Designing an antibody against glutaredoxin

How can a binder cover a surface where acidic side chains, which are costly to take out of water, lie among aromatic and aliphatic ones? This site on a glutaredoxin from Gammaproteobacteria poses that problem for an antibody Fv.

Target sequence: MRLTLFQRDHCHLCDLAYEVLVAAGVPDFDPVWIDGDAALEALYGMRIPVLRREDTAAELDWPFAADAVRQFLATS

Starting design: VH: QVQLVQSGAEVKKPGASVKVSCKAFGYTSTNYDVHWVRQAPGQGLEWVGWIPRIGRFKRYAQKFQGRVTMTRDTSISTAYMELSRLRSDDTAVYYCARTSEEIRRNLLAYWGQGTMVTVSS VL: DIQMTQSPSSVSASVGDRVTIACQASQSVSINLNWYQQRPGKAPQLLIYKASTLQSGVPSRFSGSGSGTDFTLTINSLQPEDFATYYCQQDRVLPLTFGGGTKLEIK

The two are predicted to dock like this:
Amino acid sequence: MRLTLFQRDHCHLCDLAYEVLVAAGVPDFDPVWIDGDAALEALYGMRIPVLRREDTAAELDWPFAADAVRQFLATS
Amino acid sequence: QVQLVQSGAEVKKPGASVKVSCKAFGYTSTNYDVHWVRQAPGQGLEWVGWIPRIGRFKRYAQKFQGRVTMTRDTSISTAYMELSRLRSDDTAVYYCARTSEEIRRNLLAYWGQGTMVTVSS
Amino acid sequence: DIQMTQSPSSVSASVGDRVTIACQASQSVSINLNWYQQRPGKAPQLLIYKASTLQSGVPSRFSGSGSGTDFTLTINSLQPEDFATYYCQQDRVLPLTFGGGTKLEIK
Repeated sequence: MRLTLFQRDHCHLCDLAYEVLVAAGVPDFDPVWIDGDAALEALYGMRIPVLRREDTAAELDWPFAADAVRQFLATS
Repeated sequence: QVQLVQSGAEVKKPGASVKVSCKAFGYTSTNYDVHWVRQAPGQGLEWVGWIPRIGRFKRYAQKFQGRVTMTRDTSISTAYMELSRLRSDDTAVYYCARTSEEIRRNLLAYWGQGTMVTVSS
Repeated sequence: DIQMTQSPSSVSASVGDRVTIACQASQSVSINLNWYQQRPGKAPQLLIYKASTLQSGVPSRFSGSGSGTDFTLTINSLQPEDFATYYCQQDRVLPLTFGGGTKLEIK
């Protein structure tokens, strides 16, 4: 399963998201920094950090805890 | 003042492994993102990989997948890069680099002095 | 992966000259483009980040411009210490990728 974490620089909540993903047992993800990208800032700028499943295009907005991440990844 | 100090030059035979260290000084945290970049003699810069502050989500350049391992010991503010199954075309200077404190994870603001790794028969 | 193409690969110039170095990305990197200077036998040093922002301590004769796919480093009134190799590098996505470099030589 391919995962993307949308994030930005200077983002405390993004650091917390990394810790939550470790606690959830997530094996890997692709980091994407939205800084200076007008389209990504419009989509995600007020929602950061956002976890997206690339197989379904489903998104999980902050805040999320490890249990929420596990449920998100288990949904078909 | 941020400083990255790397381990000394290494001479290796093909098939061996090398482990390069990078110790950080002048940071307020022992837990930080590190990038590794190499440069073959007379050649350009090539990104090898990244170990983030949360060291679980490492990323390696595709050409090094399966041959490189990046680790760190936060108790001594030291990051490591180990490259296995060395070939002559792995001969290069290996740099560690990292961001300024509390800033962009991908901005390579500070660089170590480099570690020459020579792979010869 | 985003490929970075630098031109020219080398340039000969005299002290006092104006030099322009180009960098092109294979896809948009927005403003996430950095420039490095590497003097012989030394580690690279950050000159410019976010396409146009000078790193602390970098002389004002250096400037960067561009966004998207096309970027330029300009050195005004070239000095003896500026003879080095220059690299562009995108930092929008992983893997981080560098241009092939531009060697600036004394004429």

Every structure here is predicted, and every outcome comes from scoring a modelled interface, not from measurement. Antibody residues are marked heavy or light and numbered sequentially along each chain; unmarked residues are the target's. The template is the best design so far.

Trial 1. Problem: Heavy Phe57 in CDR-H2 rests on Tyr18, Leu21, Val22, Asp28 and Phe29, while heavy Arg104 in CDR-H3 forms a salt bridge with Asp9. What happens with valine in place of heavy Phe57 and histidine in place of heavy Arg104? Solution: The variant is inferior by the score and is dropped. No reliable pose emerges. Lost nonpolar coverage or lost charge could be responsible.

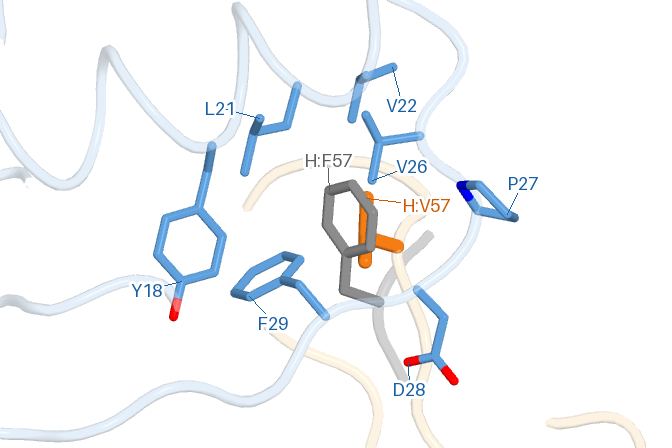
Valine (orange) in place of heavy Phe57 (gray), with target residues including Tyr18, Leu21, Val22 and Phe29 in blue. Here and below, any dashes link polar atoms that lie close in one sampled model; a bond that most other predictions lack is treated as absent in the text.

Trial 2. Problem: Heavy Arg105 in CDR-H3 pairs with Asp15, touches Trp33 and makes a backbone hydrogen bond to Asp9; light Ile31 in CDR-L1 touches Gly36. What about valine in place of heavy Arg105 and asparagine in place of light Ile31? Solution: The score is about level, and the template stays. Valine keeps the backbone bond and Trp33 contact, while asparagine finds no lasting partner. The Asp15 salt bridge appears dispensable here.

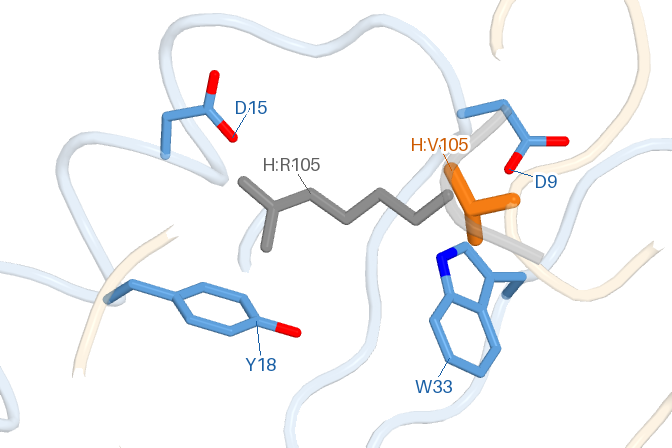
Valine in place of heavy Arg105, with Asp9, Asp15, Tyr18 and Trp33.

Trial 3. Problem: Heavy Arg56 in CDR-H2 lies against Val22, and light Asn32 in CDR-L1 grazes Asp35. How does the design fare with glycine in place of heavy Arg56 and lysine in place of light Asn32? Solution: It is superior by the score and becomes the template. Glycine only brushes Val22, but lysine forms a salt bridge with Asp9, and light Arg92 gains a backbone hydrogen bond with Trp33. The new charge pair plausibly helps, though neither substitution is tested alone.

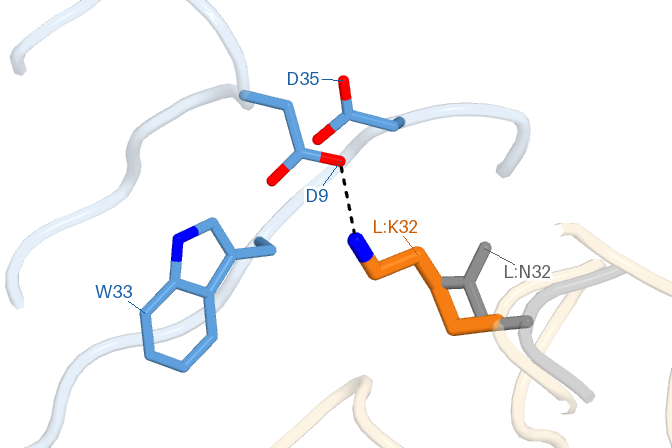
Lysine in place of light Asn32, with Asp9, Trp33 and Asp35.

Trial 4. Problem: Heavy Arg59 in CDR-H2 forms salt bridges with Asp28 and Asp30 and hydrogen-bonds to the Phe29 backbone. What does leucine in place of heavy Arg59 do? Solution: By the score it is inferior, so the template stands. The complex cannot be modelled with confidence. Leucine can make none of those polar contacts, and presumably nothing in this variant offsets the loss.

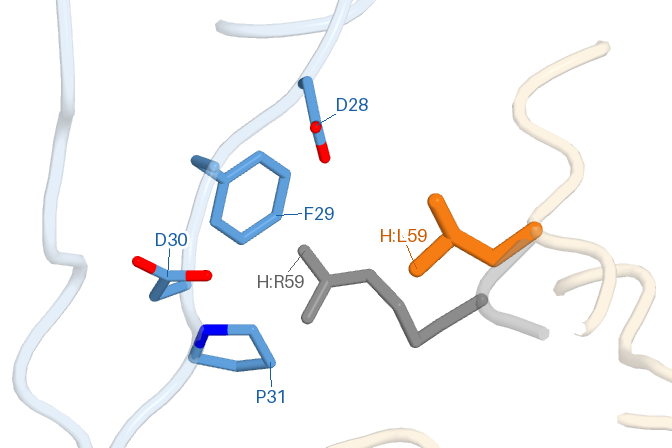
Leucine in place of heavy Arg59, with Asp28, Phe29, Asp30 and Pro31.

Trial 5. Problem: Heavy Arg105 now pairs with Asp9, and both it and heavy Asn106 touch Trp33. What follows from leucine in place of heavy Arg105 and aspartate in place of heavy Asn106? Solution: The score hardly moves, and neither is kept. Leucine skims Asp9, and aspartate stays against Trp33. Again, the arginine's charge seems inessential.

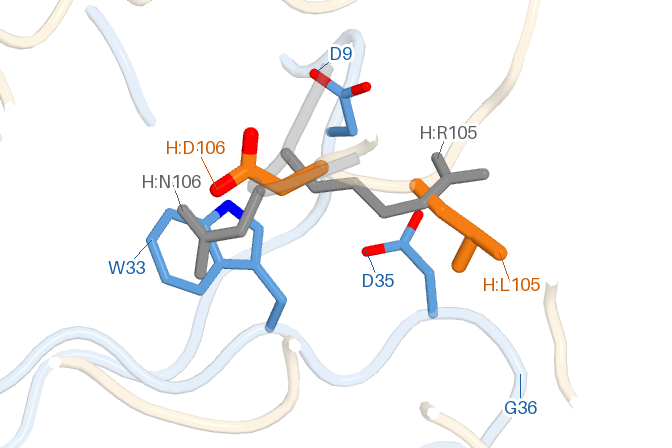
Leucine in place of heavy Arg105 and aspartate in place of heavy Asn106, near Asp9 and Trp33, with the old binder laid onto the new pose.

Trial 6. Problem: Heavy Arg59 holds Asp28, Asp30 and the Phe29 backbone; light Arg92 in CDR-L3 pairs with Asp37 and bonds backbone to backbone with Trp33. What about leucine in place of heavy Arg59 together with lysine in place of light Arg92? Solution: The pair is superior by the score, and both are carried forward. Leucine makes only glancing contacts, while lysine preserves both of its predecessor's interactions. Light Ser30, Lys32 and Val93 gain packing on the target's Gly36, Trp33 and Val32, respectively. Since leucine alone is inferior, lysine makes the difference, perhaps because its shorter side chain lets the light chain settle closer.

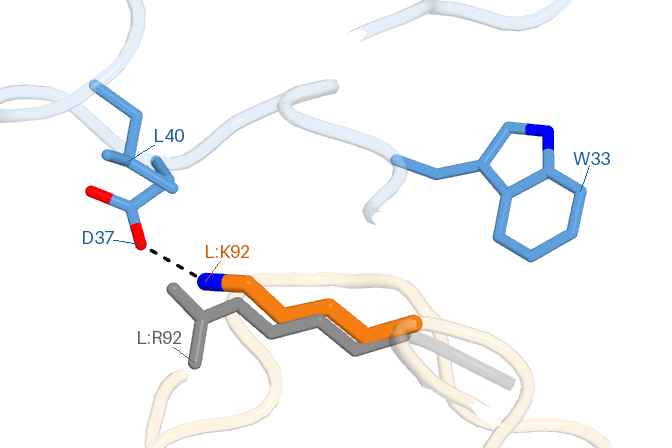
Lysine in place of light Arg92, with Trp33, Asp37 and Leu40.

Trial 7. Problem: Light Lys92 engages Asp37 and the Trp33 backbone. What is the effect of valine in place of light Lys92? Solution: Far inferior by the score, it is discarded. No dependable pose is found, but a short, uncharged side chain cannot form the Asp37 salt bridge, which probably anchors this loop.

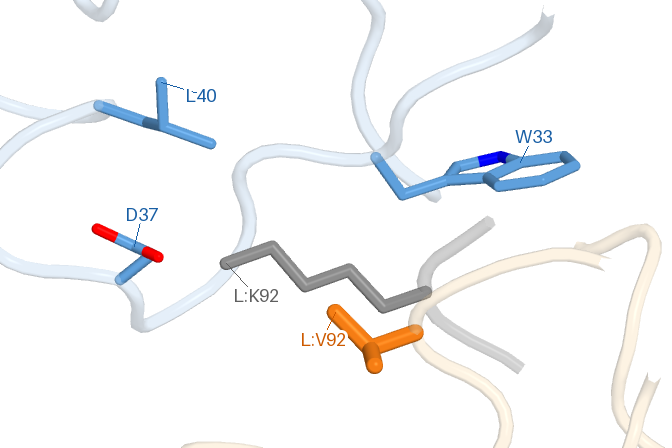
Valine in place of light Lys92, with Trp33, Asp37 and Leu40.

Trial 8. Problem: Heavy Ile103 in CDR-H3 leans on His10, and light Leu94 in CDR-L3 on Pro31. What comes of serine in place of heavy Ile103 and glutamate in place of light Leu94? Solution: The result is far inferior by the score and is not kept. Its pose is uncertain. Both substitutions remove nonpolar surface, and glutamate brings negative charge toward an acidic target, so either could be at fault.

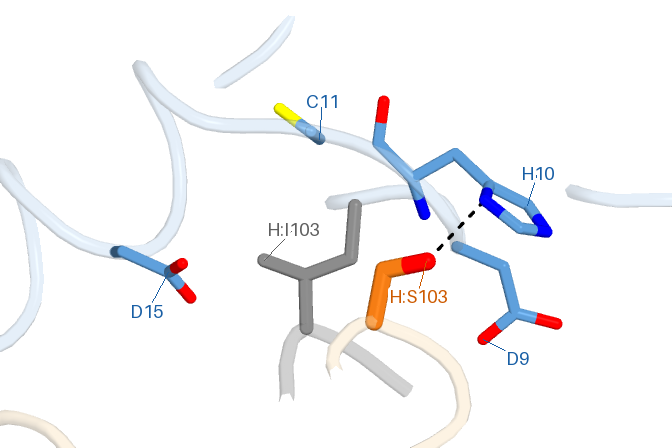
Serine in place of heavy Ile103, with Asp9, His10, Cys11 and Asp15.

Trial 9. Problem: Heavy Asn106 sits against Trp33. How does valine in place of heavy Asn106 compare? Solution: Superior by the score, it enters the template. Valine also sits against Trp33, while light Lys92 adds a hydrogen bond to that residue's backbone and light Lys32 reaches Asp35. A compact nonpolar group likely suits the indole ring and costs less to bury than an amide.

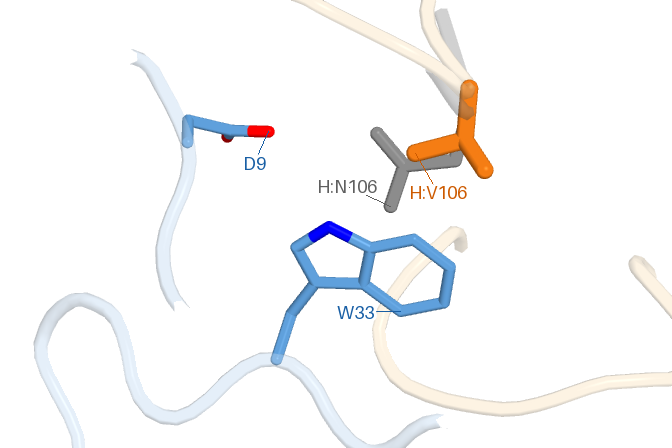
Valine in place of heavy Asn106, with Asp9 and Trp33.

Trial 10. Problem: Heavy Phe57 covers Leu21, Val22 and Phe29, while heavy Arg105 now pairs with Asp15 and touches Tyr18. What happens with histidine in place of heavy Phe57 and glutamine in place of heavy Arg105? Solution: The score rates this far inferior, and the template stays. There is no trustworthy pose to inspect. Because earlier variants tolerate losing this arginine, the likelier cause is a smaller, more polar ring on the hydrophobic patch, though glutamine may contribute.

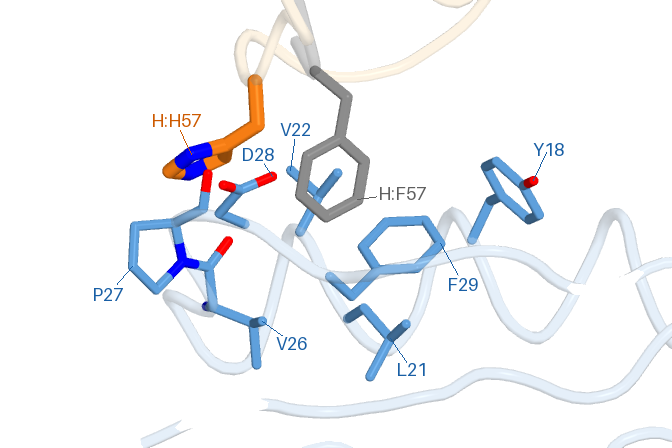
Histidine in place of heavy Phe57, near Leu21, Val22 and Phe29, with the variant laid onto the earlier design's pose.

Trial 11. Problem: Heavy Arg105 meets Asp15 and Tyr18; light Lys32 pairs with Asp9 and touches Trp33 and Asp35. What about glutamate in place of heavy Arg105 and arginine in place of light Lys32? Solution: Neither is kept, as the variant is far inferior by the score. The new arginine bridges to both Asp9 and Asp35, but glutamate lies against His10 and heavy Val106 leaves Trp33. Repulsion between glutamate and nearby target aspartates may outweigh the added salt bridging, although the arginine could share the blame.

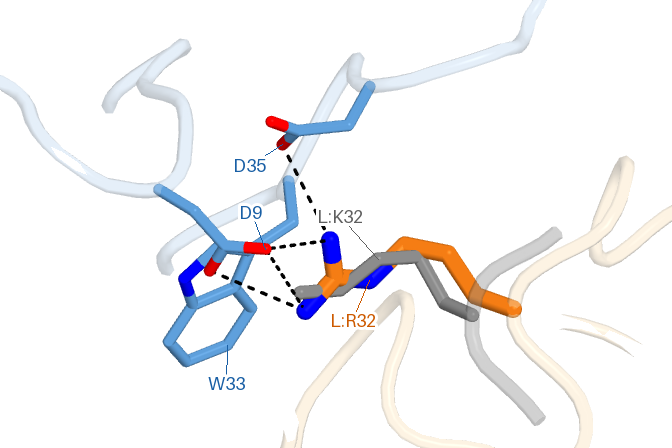
Arginine in place of light Lys32, with Asp9, Trp33 and Asp35.

Trial 12. Problem: Light Ser30 in CDR-L1 hydrogen-bonds to the Asp35 backbone and touches Gly36 and Asp37. What does asparagine in place of light Ser30 do? Solution: It proves far inferior by the score, so serine stays. The hydrogen bond moves to the Gly36 backbone, light Lys32 loses Asp35, and light Lys92 loses its extra bond to Trp33. The larger side chain seems to disturb a close fit against this target loop.

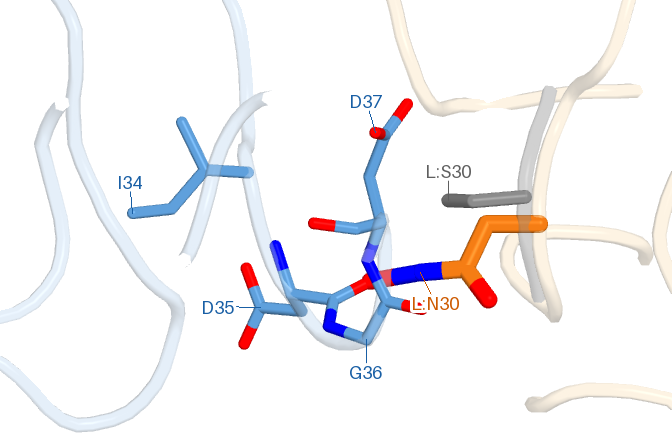
Asparagine in place of light Ser30, with Asp35, Gly36 and Asp37.

Trial 13. Problem: Heavy Arg104 now touches and hydrogen-bonds to His10, and heavy Val106 rests on Trp33. What follows from asparagine in place of heavy Arg104 and leucine in place of heavy Val106? Solution: By the score the pair is far inferior, and it is dropped. Asparagine scarcely reaches Asp9 and His10. Leucine still meets Trp33, but the light chain loses the same contacts as in trial 12. Lost reach and charge, or extra bulk beside Trp33, could explain this.

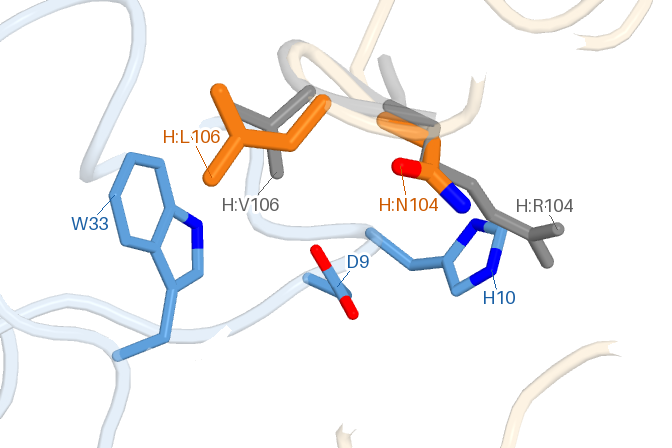
Asparagine in place of heavy Arg104 and leucine in place of heavy Val106, with Asp9, His10 and Trp33.

Trial 14. Problem: In CDR-L3, light Asp91 grazes Trp33 and light Leu94 rests on Pro31. How does the design fare with threonine in place of each? Solution: It is far inferior by the score, leaving the template unchanged. Light Thr91 stays marginal, and light Thr94 touches Pro31 and Trp33. However, light Lys32 loses its Asp9 salt bridge and light Lys92 its extra bond to Trp33. Those losses may outweigh the packing gained in CDR-H2.

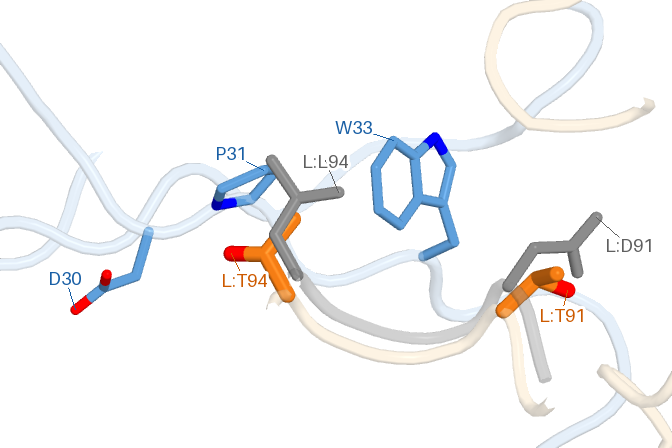
Threonine in place of both light Leu94 and light Asp91, with Asp30, Pro31 and Trp33.

Trial 15. Problem: Heavy Ile54 in CDR-H2 lies against Asp15 and Glu19; heavy Ile103 touches His10 and shares a backbone hydrogen bond with it. What comes of arginine in place of heavy Ile54 and methionine in place of heavy Ile103? Solution: The variant is comparable by the score and is not adopted. Methionine keeps both His10 contacts, and arginine pairs with Glu19. Heavy Arg104 gains a salt bridge to Asp9, but heavy Arg53 loses one to Asp15 and some CDR-H2 packing disappears. Gains and losses appear to cancel.

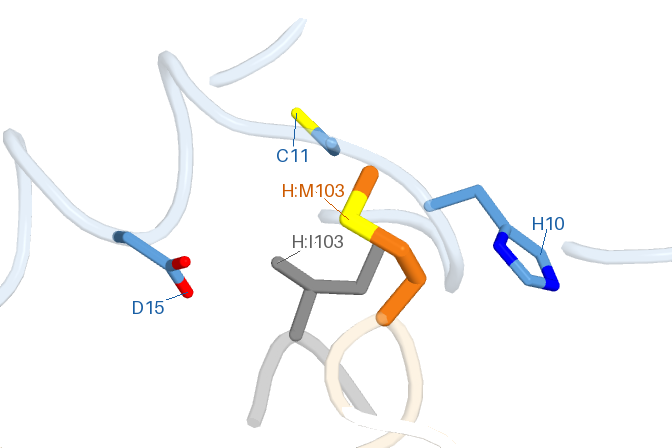
Methionine in place of heavy Ile103, with His10, Cys11 and Asp15.

Trial 16. Problem: Heavy Arg105 pairs with Asp15 and touches Tyr18. What is the effect of phenylalanine in place of heavy Arg105? Solution: It is superior by the score and is kept. The ring contacts Asp9, Tyr18 and Trp33, while heavy Arg53 and heavy Arg104 pair with Asp15. Spanning the two target aromatics is probably worth more than another positive charge.

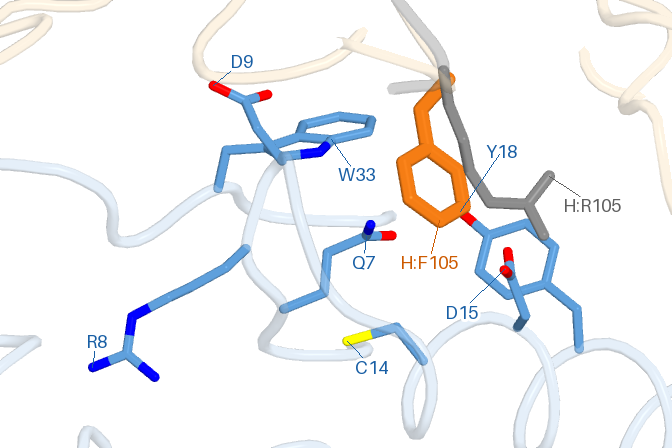
Phenylalanine in place of heavy Arg105, with Asp9, Asp15, Tyr18 and Trp33.

The best design overall comes from trial 16 and is far superior to the start by the score, with a confidently predicted interface. It carries heavy Gly56, Leu59, Phe105 and Val106, and light Lys32 and Lys92.

Final design: VH: QVQLVQSGAEVKKPGASVKVSCKAFGYTSTNYDVHWVRQAPGQGLEWVGWIPRIGGFKLYAQKFQGRVTMTRDTSISTAYMELSRLRSDDTAVYYCARTSEEIRFVLLAYWGQGTMVTVSS VL: DIQMTQSPSSVSASVGDRVTIACQASQSVSIKLNWYQQRPGKAPQLLIYKASTLQSGVPSRFSGSGSGTDFTLTINSLQPEDFATYYCQQDKVLPLTFGGGTKLEIK

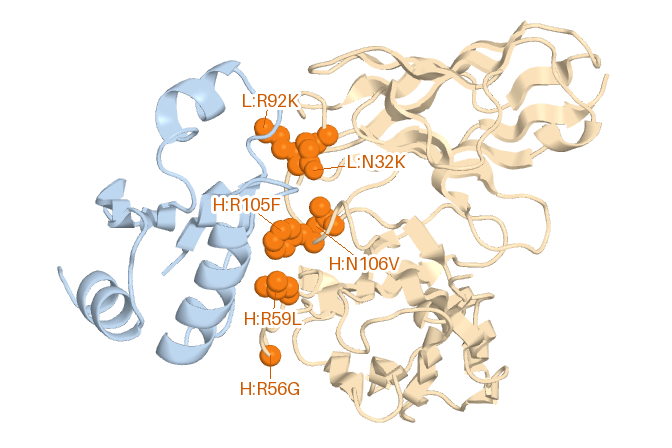
The whole final complex, with the target pale blue, the binder pale orange and side chains that differ from the start as orange spheres.

What does this target want from a binder? The predictions favor a nonpolar center bordered by positive charge. Aromatic rings at heavy positions 50 and 105 span Tyr18 and Trp33, a compact valine at heavy 106 meets Trp33, and phenylalanine at heavy 57 covers Leu21, Val22 and Phe29. Around them, lysines at light 32 and 92 pair with Asp9 and Asp37, arginines at heavy 53 and 104 pair with Asp15, and a small serine at light 30 bonds to the Asp35 backbone.

The predictions disfavor valine at light 92, the larger asparagine at light 30, and leucine at heavy 59 without lysine at light 92. Paired substitutions suggest, less firmly, avoiding smaller or more polar residues at heavy 57, heavy 103 and light 94, a short neutral residue at heavy 104, extra bulk at heavy 106, and glutamate at heavy 105 or light 94, facing this already acidic surface.